Interface edits in a nanobody against XerC

The target is the site-specific recombinase XerC from Mycobacteriales.

Target sequence: MTASPAISDADRIAAAQAYIDALASHDASKVPFAPGCTRVEVGLKTGFSGNHLRRSLNRGMQYRVIRSVTAPEFTIDGDTVRARFDLSTKPSLAGRRVGAHIDETFLIPADDPAGRAQIHHIRANIRPFLTR

Starting nanobody (VHH), numbered sequentially along the chain: QLQLVETGGGLVKPGGSLRLSCVVSGFTYSSYVDAWVRQAPGKELEWVSSIRSSDGSTYYEDSVKGRFTISTDNAKNTLYLQMSSLKPEDTAVYYCARTYDDGFTLFELHWGQGTQVTVSS

Modelled complex:
């Protein structure tokens, strides 16, 4: 009996990248959510399943104000892919743009039973700021 | 238009207490998260505490857990932050904000003008 090949770091990073791309594109069709995927943002649960997360990213009005997302810096620690990036939104306070420093972790096991990279949990630390 | 007005800041000695209030008026969502965010001198903004309207679940940043309590009075459309055991590092401008509860939500983060809290001997 042979074990399935481990899922590469590149594929795990690609899974996390797909999620981050969907924040700005509003098209989460290719984001590899596990069916039971959950999300916590700033300590509060905001995602309850893969289907809920996909619908939220596809249809949520809250994502329509995102103007841009910077190229993430990825690191890997065990089953976790960590991404650090910034995002910006349309002006919302006296013409100033709101941004955020995002420090986000994705639980994407290298030994996923599905034999492919899937996102099982998302945790976001979000630090807002005002720009020009 | 949604408006938020913070009050209750001031100068207090270490170990002291303050209660911040945020009165919300105008358009409101059926389900939302209310939050306190602070900015210390020379520092970035920091989430302090949040409360979800639908179920009352709360979040506290680690450095304030056990010392600060977030609460709401829906009849008065008012958000509170009860602060106790205050420390000099709690010195900051405190803002209240309201946002959506089903995804990170910078776009509807409506800010008040802020209220200054100064903790000094």
């Amino acid at each position: 009996m042979t074990a399935s090949p481990a899922i590469s770091d590149a594929d795990r990073i690609a899974a996390a990248q797909a999620y981050i791309d969907a924040l700005a594109s509003h098209d989460a069709s290719k984001v590899p959510f596990a069916p039971g995927c959950t999300r916590v943002e700033v300590g509060l649960k905001t995602g309850f399943s893969g289907n809920h997360l996909r619908r939220s990213l596809n249809r949520g009005m809250q994502y329509r104000v995102i103007r841009s997302v910077t190229a993430p810096e990825f690191t890997i620690d065990g089953d976790t892919v960590r991404a650090r990036f910034d995002l910006s939104t349309k002006p919302s306070l006296a013409g100033r743009r709101v941004g955020a420093h995002i420090d986000e972790t994705f639980l994407i096991p290298a030994d996923d039973p599905a034999g492919r990279a899937q996102i099982h949990h998302i945790r976001a630390n979000i630090r807002p700021f005002l720009t020009r | 238009q949604l408006q938020l007005v913070e009050t209750g800041g001031g100068l207090v000695k270490p170990g002291g207490s303050l209660r911040l209030s945020c009165v919300v008026s105008g358009f409101t969502y059926s389900s939302y998260v209310d939050a306190w965010v602070r900015q210390a001198p020379g520092k970035e903004l920091e989430w302090v505490s949040s409360i979800r309207s639908s179920d009352g679940s709360t979040y506290y940043e680690d450095s304030v857990k056990g010392r600060f309590t977030i609460s709401t009075d829906n009849a008065k459309n008012t958000l509170y932050l009860q602060m106790s055991s205050l420390k000099p590092e709690d010195t900051a401008v405190y803002y209240c904000a309201r946002t959506y509860d089903d995804g990170f939500t910078l776009f509807e983060l409506h800010w008040g003008q802020g209220t200054q809290v100064t903790v000094s001997s």

All structures and binding effects here are model predictions, not experimental findings.

Begin with F104->L/L109->S in the binder's CDR3. F104 rests against target E41, V42 and I126 and hydrogen-bonds to E41 through its backbone, while L109 grazes target P128. The variant scores far below the starting sequence, which remains the working design. No reliable pose emerges, so lost hydrophobic packing is only a guess at the cause.

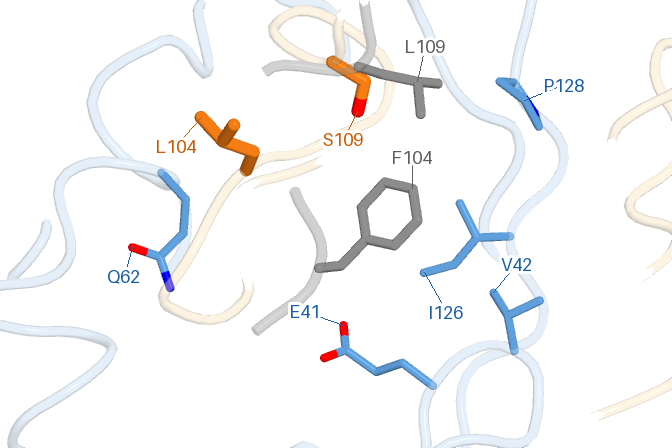
F104->L/L109->S laid onto the earlier pose near target E41, V42, I126 and P128, with old side chains gray, new ones orange and target residues blue. The close-ups each come from a single predicted structure, whose polar contacts are dashed; the text follows the consensus of the predictions, so the two can differ.

Next is F104->A/E108->F, changing the same phenylalanine and a CDR3 glutamate with no stable contact. Computed binding goes up, and this becomes the working design. The pose shifts: A104 lightly touches target T46, H52, S56, Q62 and Y63, and F108 grazes target P91. Binder Y29, L45 and Y95 gain target M61, L130 and L93 respectively, while some packing on target V42 and L44 is lost. The small alanine may let the loop settle differently.

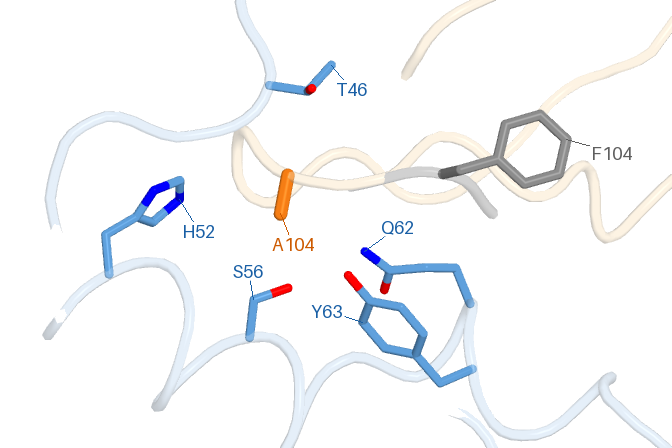
F104->A near target T46, H52, S56, Q62 and Y63, with the old binder laid onto the new pose.

In S31->D/F107->I, the CDR1 serine has no lasting contact, while F107 lies against target Q62, Y63, I66, L87 and I126. The pair is predicted to bind better, and both edits are kept. I107 retains target Q62, Y63 and I66, and D31 finds no partner. A compact hydrophobe may fit better than the ring, though the added charge could also contribute.

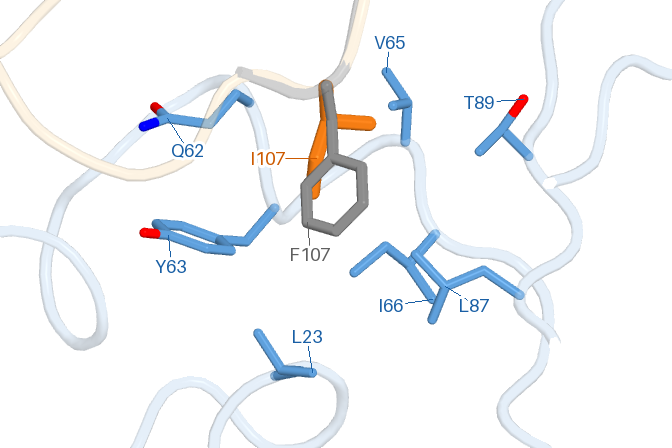
F107->I beside target Q62, Y63, I66 and L87.

Y100->Q/I107->L changes that isoleucine and a CDR3 tyrosine resting on target M61. It scores below the working design. Q100 makes a backbone hydrogen bond to target Q62 but gives up the methionine, and L107 leaves target Q62 and Y63, touching I66 and L87. Either loss of packing could be responsible.

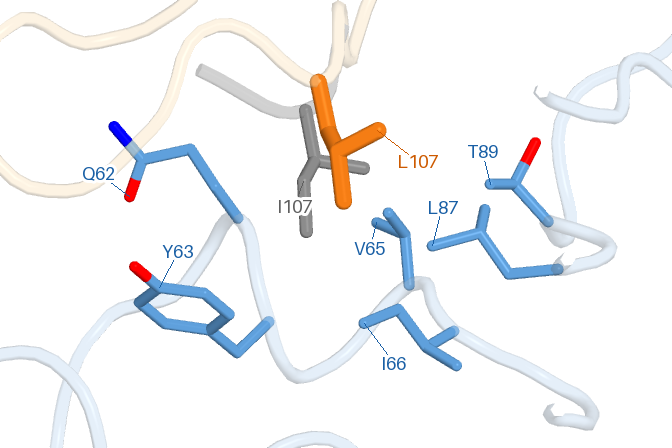
I107->L among target Q62, Y63, I66 and L87.

Take Y29->M/L106->N/F108->L. In CDR1, Y29 contacts target M61; in CDR3, L106 lies against target E41 and T46, and F108 grazes target P91. Computed binding goes down sharply. M29 and L108 have no stable contacts, while N106 keeps a backbone bond to target E41 and adds a side-chain one but loses T46. The extra hydrogen bond apparently cannot repay the nonpolar contact lost.

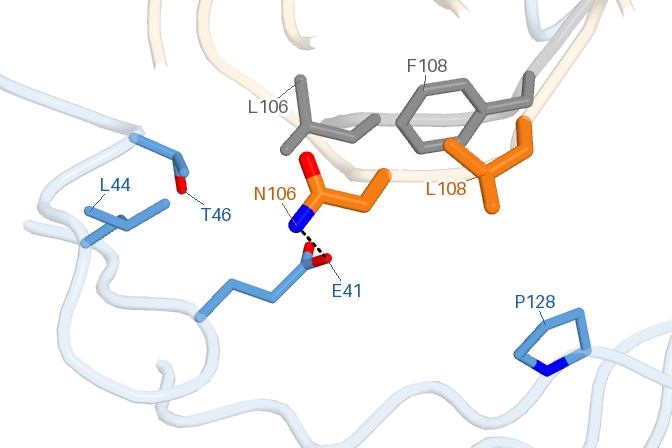
L106->N/F108->L with target E41, L44, T46 and P128.

R52->Q/G103->T alters two hydrogen bonds to the target's backbone, from CDR2's R52 to target K45 and from the G103 backbone to target G47. The variant is predicted to bind much worse. Both bonds disappear; Q52 touches target L44, and T103 contacts target T46 and bonds to Q62. The loop may need glycine's conformational freedom, although losing the arginine could matter too.

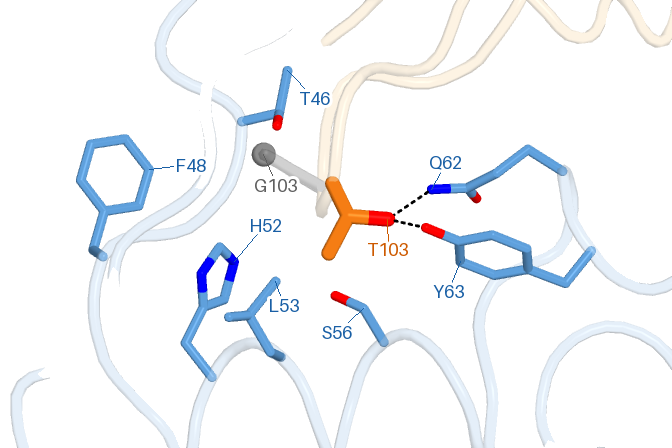
G103->T near target T46, H52, S56 and Q62.

With Y100->D/L106->I, the residues replaced are the tyrosine on target M61 and the leucine on target E41 and T46. These edits are expected to hurt. I106 keeps those partners and adds target L44, but D100 only skims target M61 and Q62, and binder Y29 loses M61 too. A short, charged side chain is probably poor cover for a methionine.

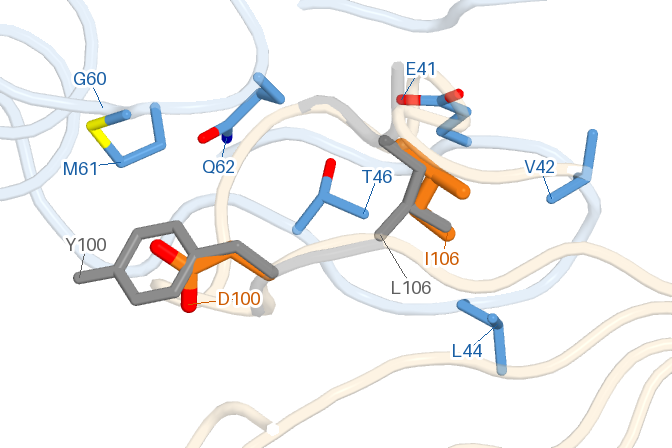
Y100->D/L106->I with target E41, L44, T46, M61 and Q62.

Now consider S30->G/D101->E/T105->I. Neither S30 in CDR1 nor D101 in CDR3 has a stable contact, while T105 hydrogen-bonds to target R39 and Y63 and, through its backbone, Q62. The variant scores far above the working design and replaces it. I105 lies against target E41, V42, L44 and T46, with a backbone bond to E41. Binder W47 regains target V42, and binder R52 and Y59 settle on target L44. Since G30 and E101 still lack partners, the likeliest explanation is isoleucine covering this largely nonpolar patch, though the three edits are not separated.

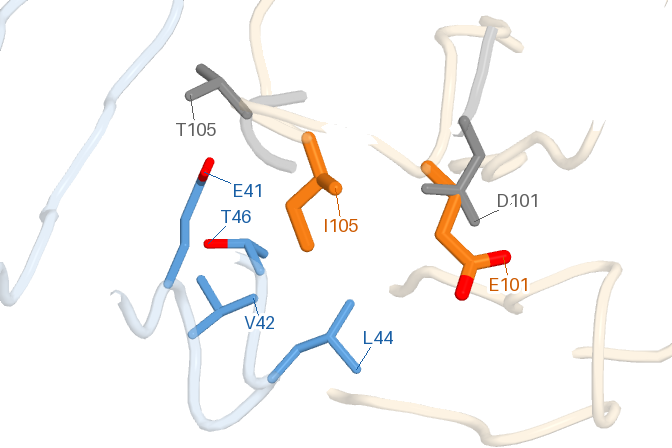
D101->E/T105->I with target E41, V42, L44 and T46, the old binder laid onto the new pose.

R52->W/L109->W replaces the arginine now on target L44 and a leucine now against target M61, Q62 and V65. Computed binding drops steeply. W52 keeps target L44, but binder I105 loses it, and W109 contacts target V65 and P91, leaving M61 and Q62. The large rings may disturb the fit on both patches.

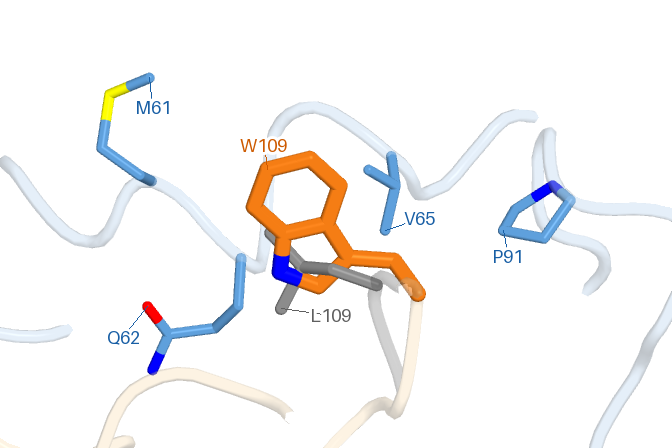
L109->W beside target M61, Q62, V65 and P91.

In Y59->H/G103->A, the CDR2 tyrosine rests on target L44, and the glycine skims target R39, E41, T46, S56, Q62 and Y63. The result scores far below the working design. H59 moves to target G43, while A103 contacts target H52 and L53 and makes backbone bonds to T46 and S56. However, binder D102 and A104 lose their backbone bonds to target Q62, as does I105 to target E41. Even a methyl group may be enough to rearrange the loop.

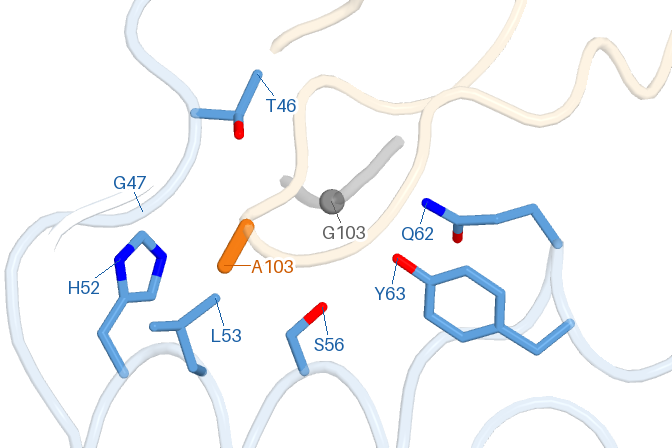
G103->A among target T46, H52, L53 and S56.

T99->G/I105->Y/L109->G changes three CDR3 residues: T99 grazes target Q62, I105 covers the patch around target V42 and L44, and L109 meets target M61, Q62 and V65. It is predicted to bind far worse. Y105 keeps only the backbone bond to target E41, G109 skims target V65 and P91, and G99 has no stable contact. Losing two hydrophobic anchors at once is the probable cost.

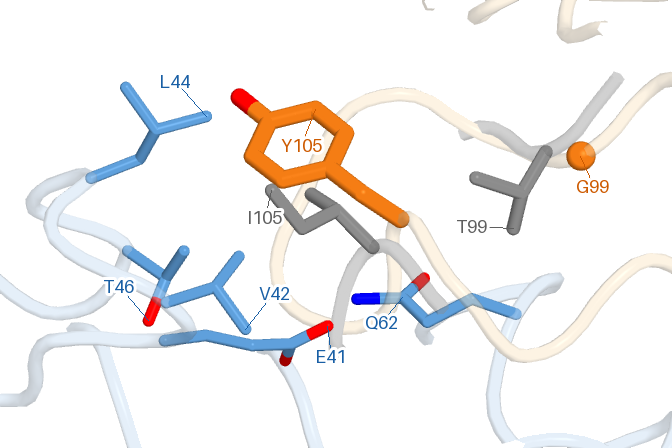
T99->G/I105->Y with target E41, V42, L44, T46 and Q62.

T99->G/Y100->P pairs the same threonine edit with a change to Y100, which lies on target M61 and bonds to Q62 through its backbone. Computed binding goes down a long way. G99 again has no partner, and P100 touches target Q62 without the bond or the methionine contact. Proline lacks a backbone NH and restricts the chain, which may distort the loop.

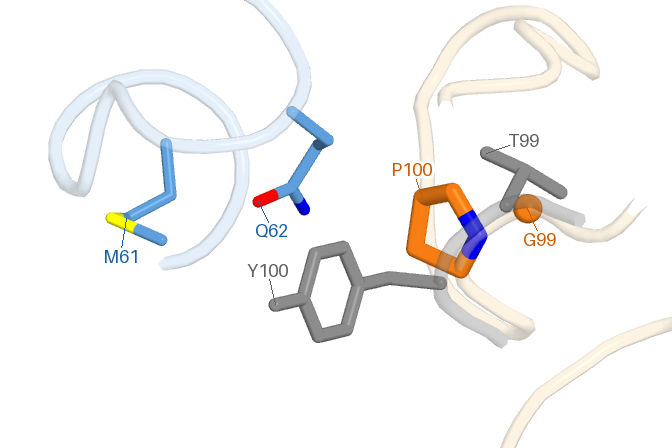
T99->G/Y100->P beside target M61 and Q62.

For A104->Y/L106->R, the alanine touches target Y63 and makes backbone bonds to Q62 and Y63, while the leucine rests on target I126 with a backbone bond to E41. The variant scores below the working design. Yet Y104 reaches target Y19, L23, R39, Y63, I102 and I126 and bonds to the target's E104, and R106 contacts target V42 and bonds to the I126 backbone. These gains do not explain the result. Losses elsewhere might, including binder E44's bond to target H101 and binder W47's contact with target V42.

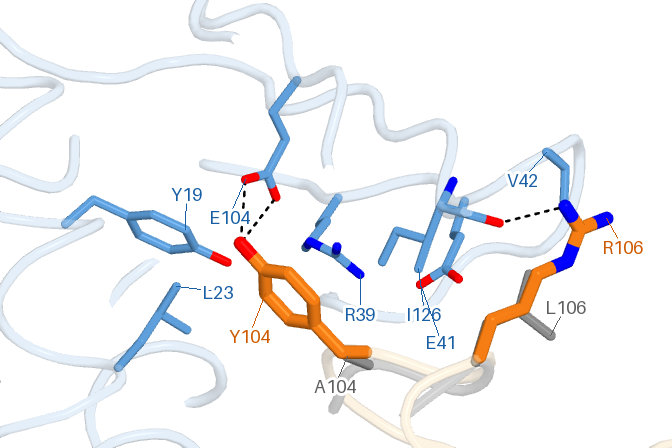
A104->Y/L106->R among target Y19, L23, R39, V42, E104 and I126.

G103->R/F108->Y edits two lightly engaged residues, the glycine near target S56 and Y63 and the phenylalanine near target V65, P91 and P128. It is expected to hurt considerably. R103 contacts target Y63 with a backbone bond to S56, and Y108 grazes target P91. Binder Y100 loses target M61 and its bond to Q62, and binder D102 its bond to target H52, again suggesting that a side chain at 103 unsettles its neighbours.

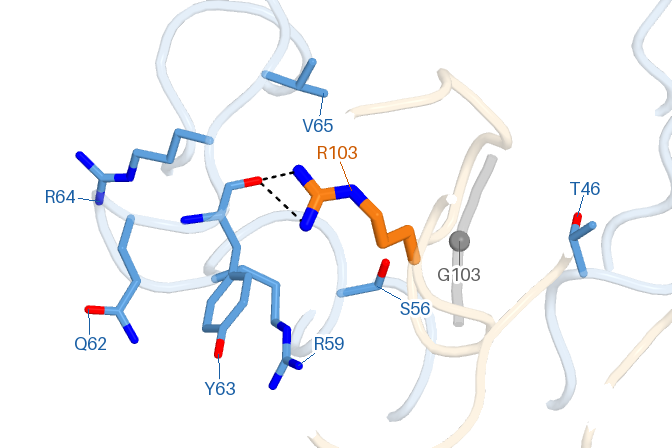
G103->R near target T46, S56, Q62 and Y63.

A104->M/I107->N changes the alanine on target Y63 and the isoleucine now against target Q62 and I126. This variant is predicted to bind much worse. M104 merely brushes target E41, and N107 only skims target Q62, V65 and I66. Methionine may be too long for the alanine's place, and asparagine too polar for the isoleucine's.

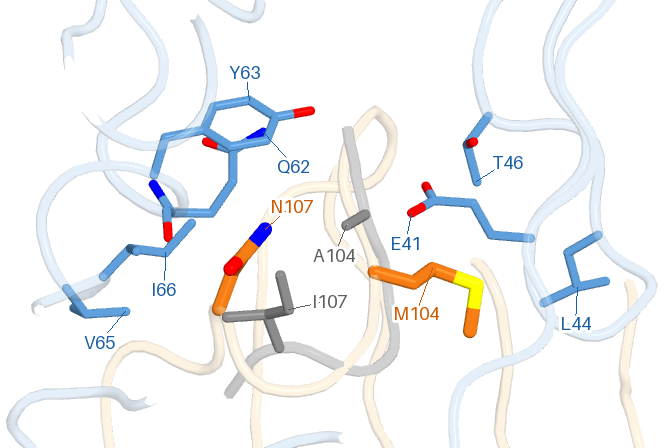
A104->M/I107->N with target E41, Q62, Y63, V65 and I66.

In L106->I/F108->T/L109->F, L106 starts on target I126, F108 near target P91, and L109 on target M61, Q62 and V65. Computed binding falls sharply. The model gives no dependable pose, so contacts cannot say which edit is responsible.

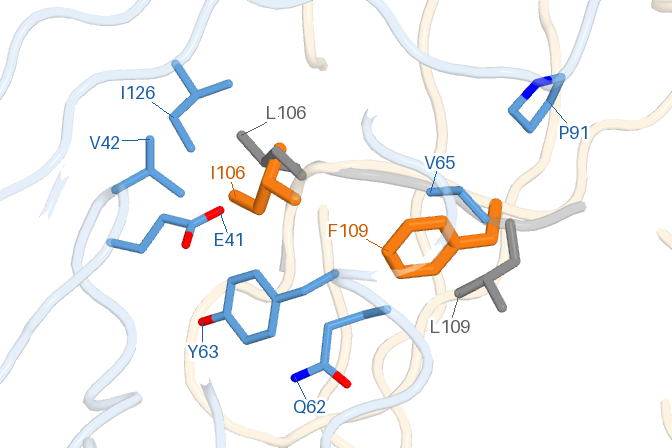
L106->I/L109->F laid onto the earlier pose near target E41, Q62, V65 and I126.

Y59->H/D102->Y/L109->I changes that same L109, the tyrosine on target L44, and an aspartate that hydrogen-bonds to target H52 and S56. It scores far below the working design. H59 keeps target L44 and bonds to the G43 backbone, but Y102 retains only a backbone bond to target Q62, and I109 loses target M61. Binder I105 also loses target E41. The missing aspartate bonds plausibly account for part of the drop.

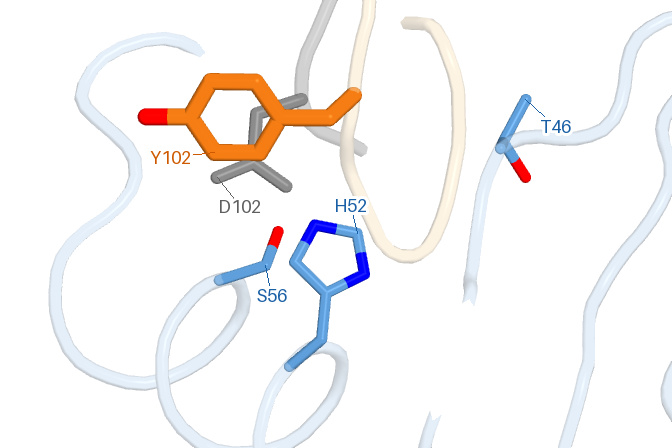
D102->Y beside target T46, H52 and S56.

The best design overall carries S30->G/S31->D/D101->E/F104->A/T105->I/F107->I/E108->F. It is predicted to bind far better than the start, with a confidently modelled interface.

Final sequence: QLQLVETGGGLVKPGGSLRLSCVVSGFTYGDYVDAWVRQAPGKELEWVSSIRSSDGSTYYEDSVKGRFTISTDNAKNTLYLQMSSLKPEDTAVYYCARTYEDGAILIFLHWGQGTQVTVSS

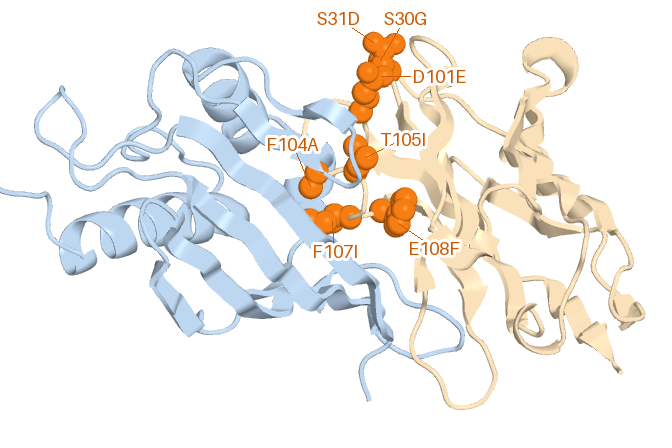
The final complex, with the target pale blue, the binder pale orange and side chains that differ from the start as orange spheres.

For this target, the predictions favor a CDR3 that hydrogen-bonds through its backbone to target E41, Q62 and Y63 and surrounds those bonds with medium-sized aliphatic side chains. Binder I105 covers target V42, L44 and T46, binder L106 and I107 share target I126, and binder L109 meets target M61 and V65. They also favor an aromatic at binder 100 against target M61, a short hydrogen-bond acceptor at 102 for target H52 and S56, glycine at 103 and a small residue at 104.

Outside the loop, binder R52 and Y59 rest on target L44. Framework residues L45, W47, Y95 and W111, never edited here, cover nonpolar surface including target V42, L93 and L130, and binder E44 bonds to target H101.

Because every variant combines edits, these preferences are inferences. The predictions argue against any side chain at binder 103, bulk at 104 or 105, polar replacements at 106 or 107, and exchanging L109, even for another hydrophobe. They also warn against judging an edit by its own new contacts, since several variants gain some, lose established ones nearby and score lower.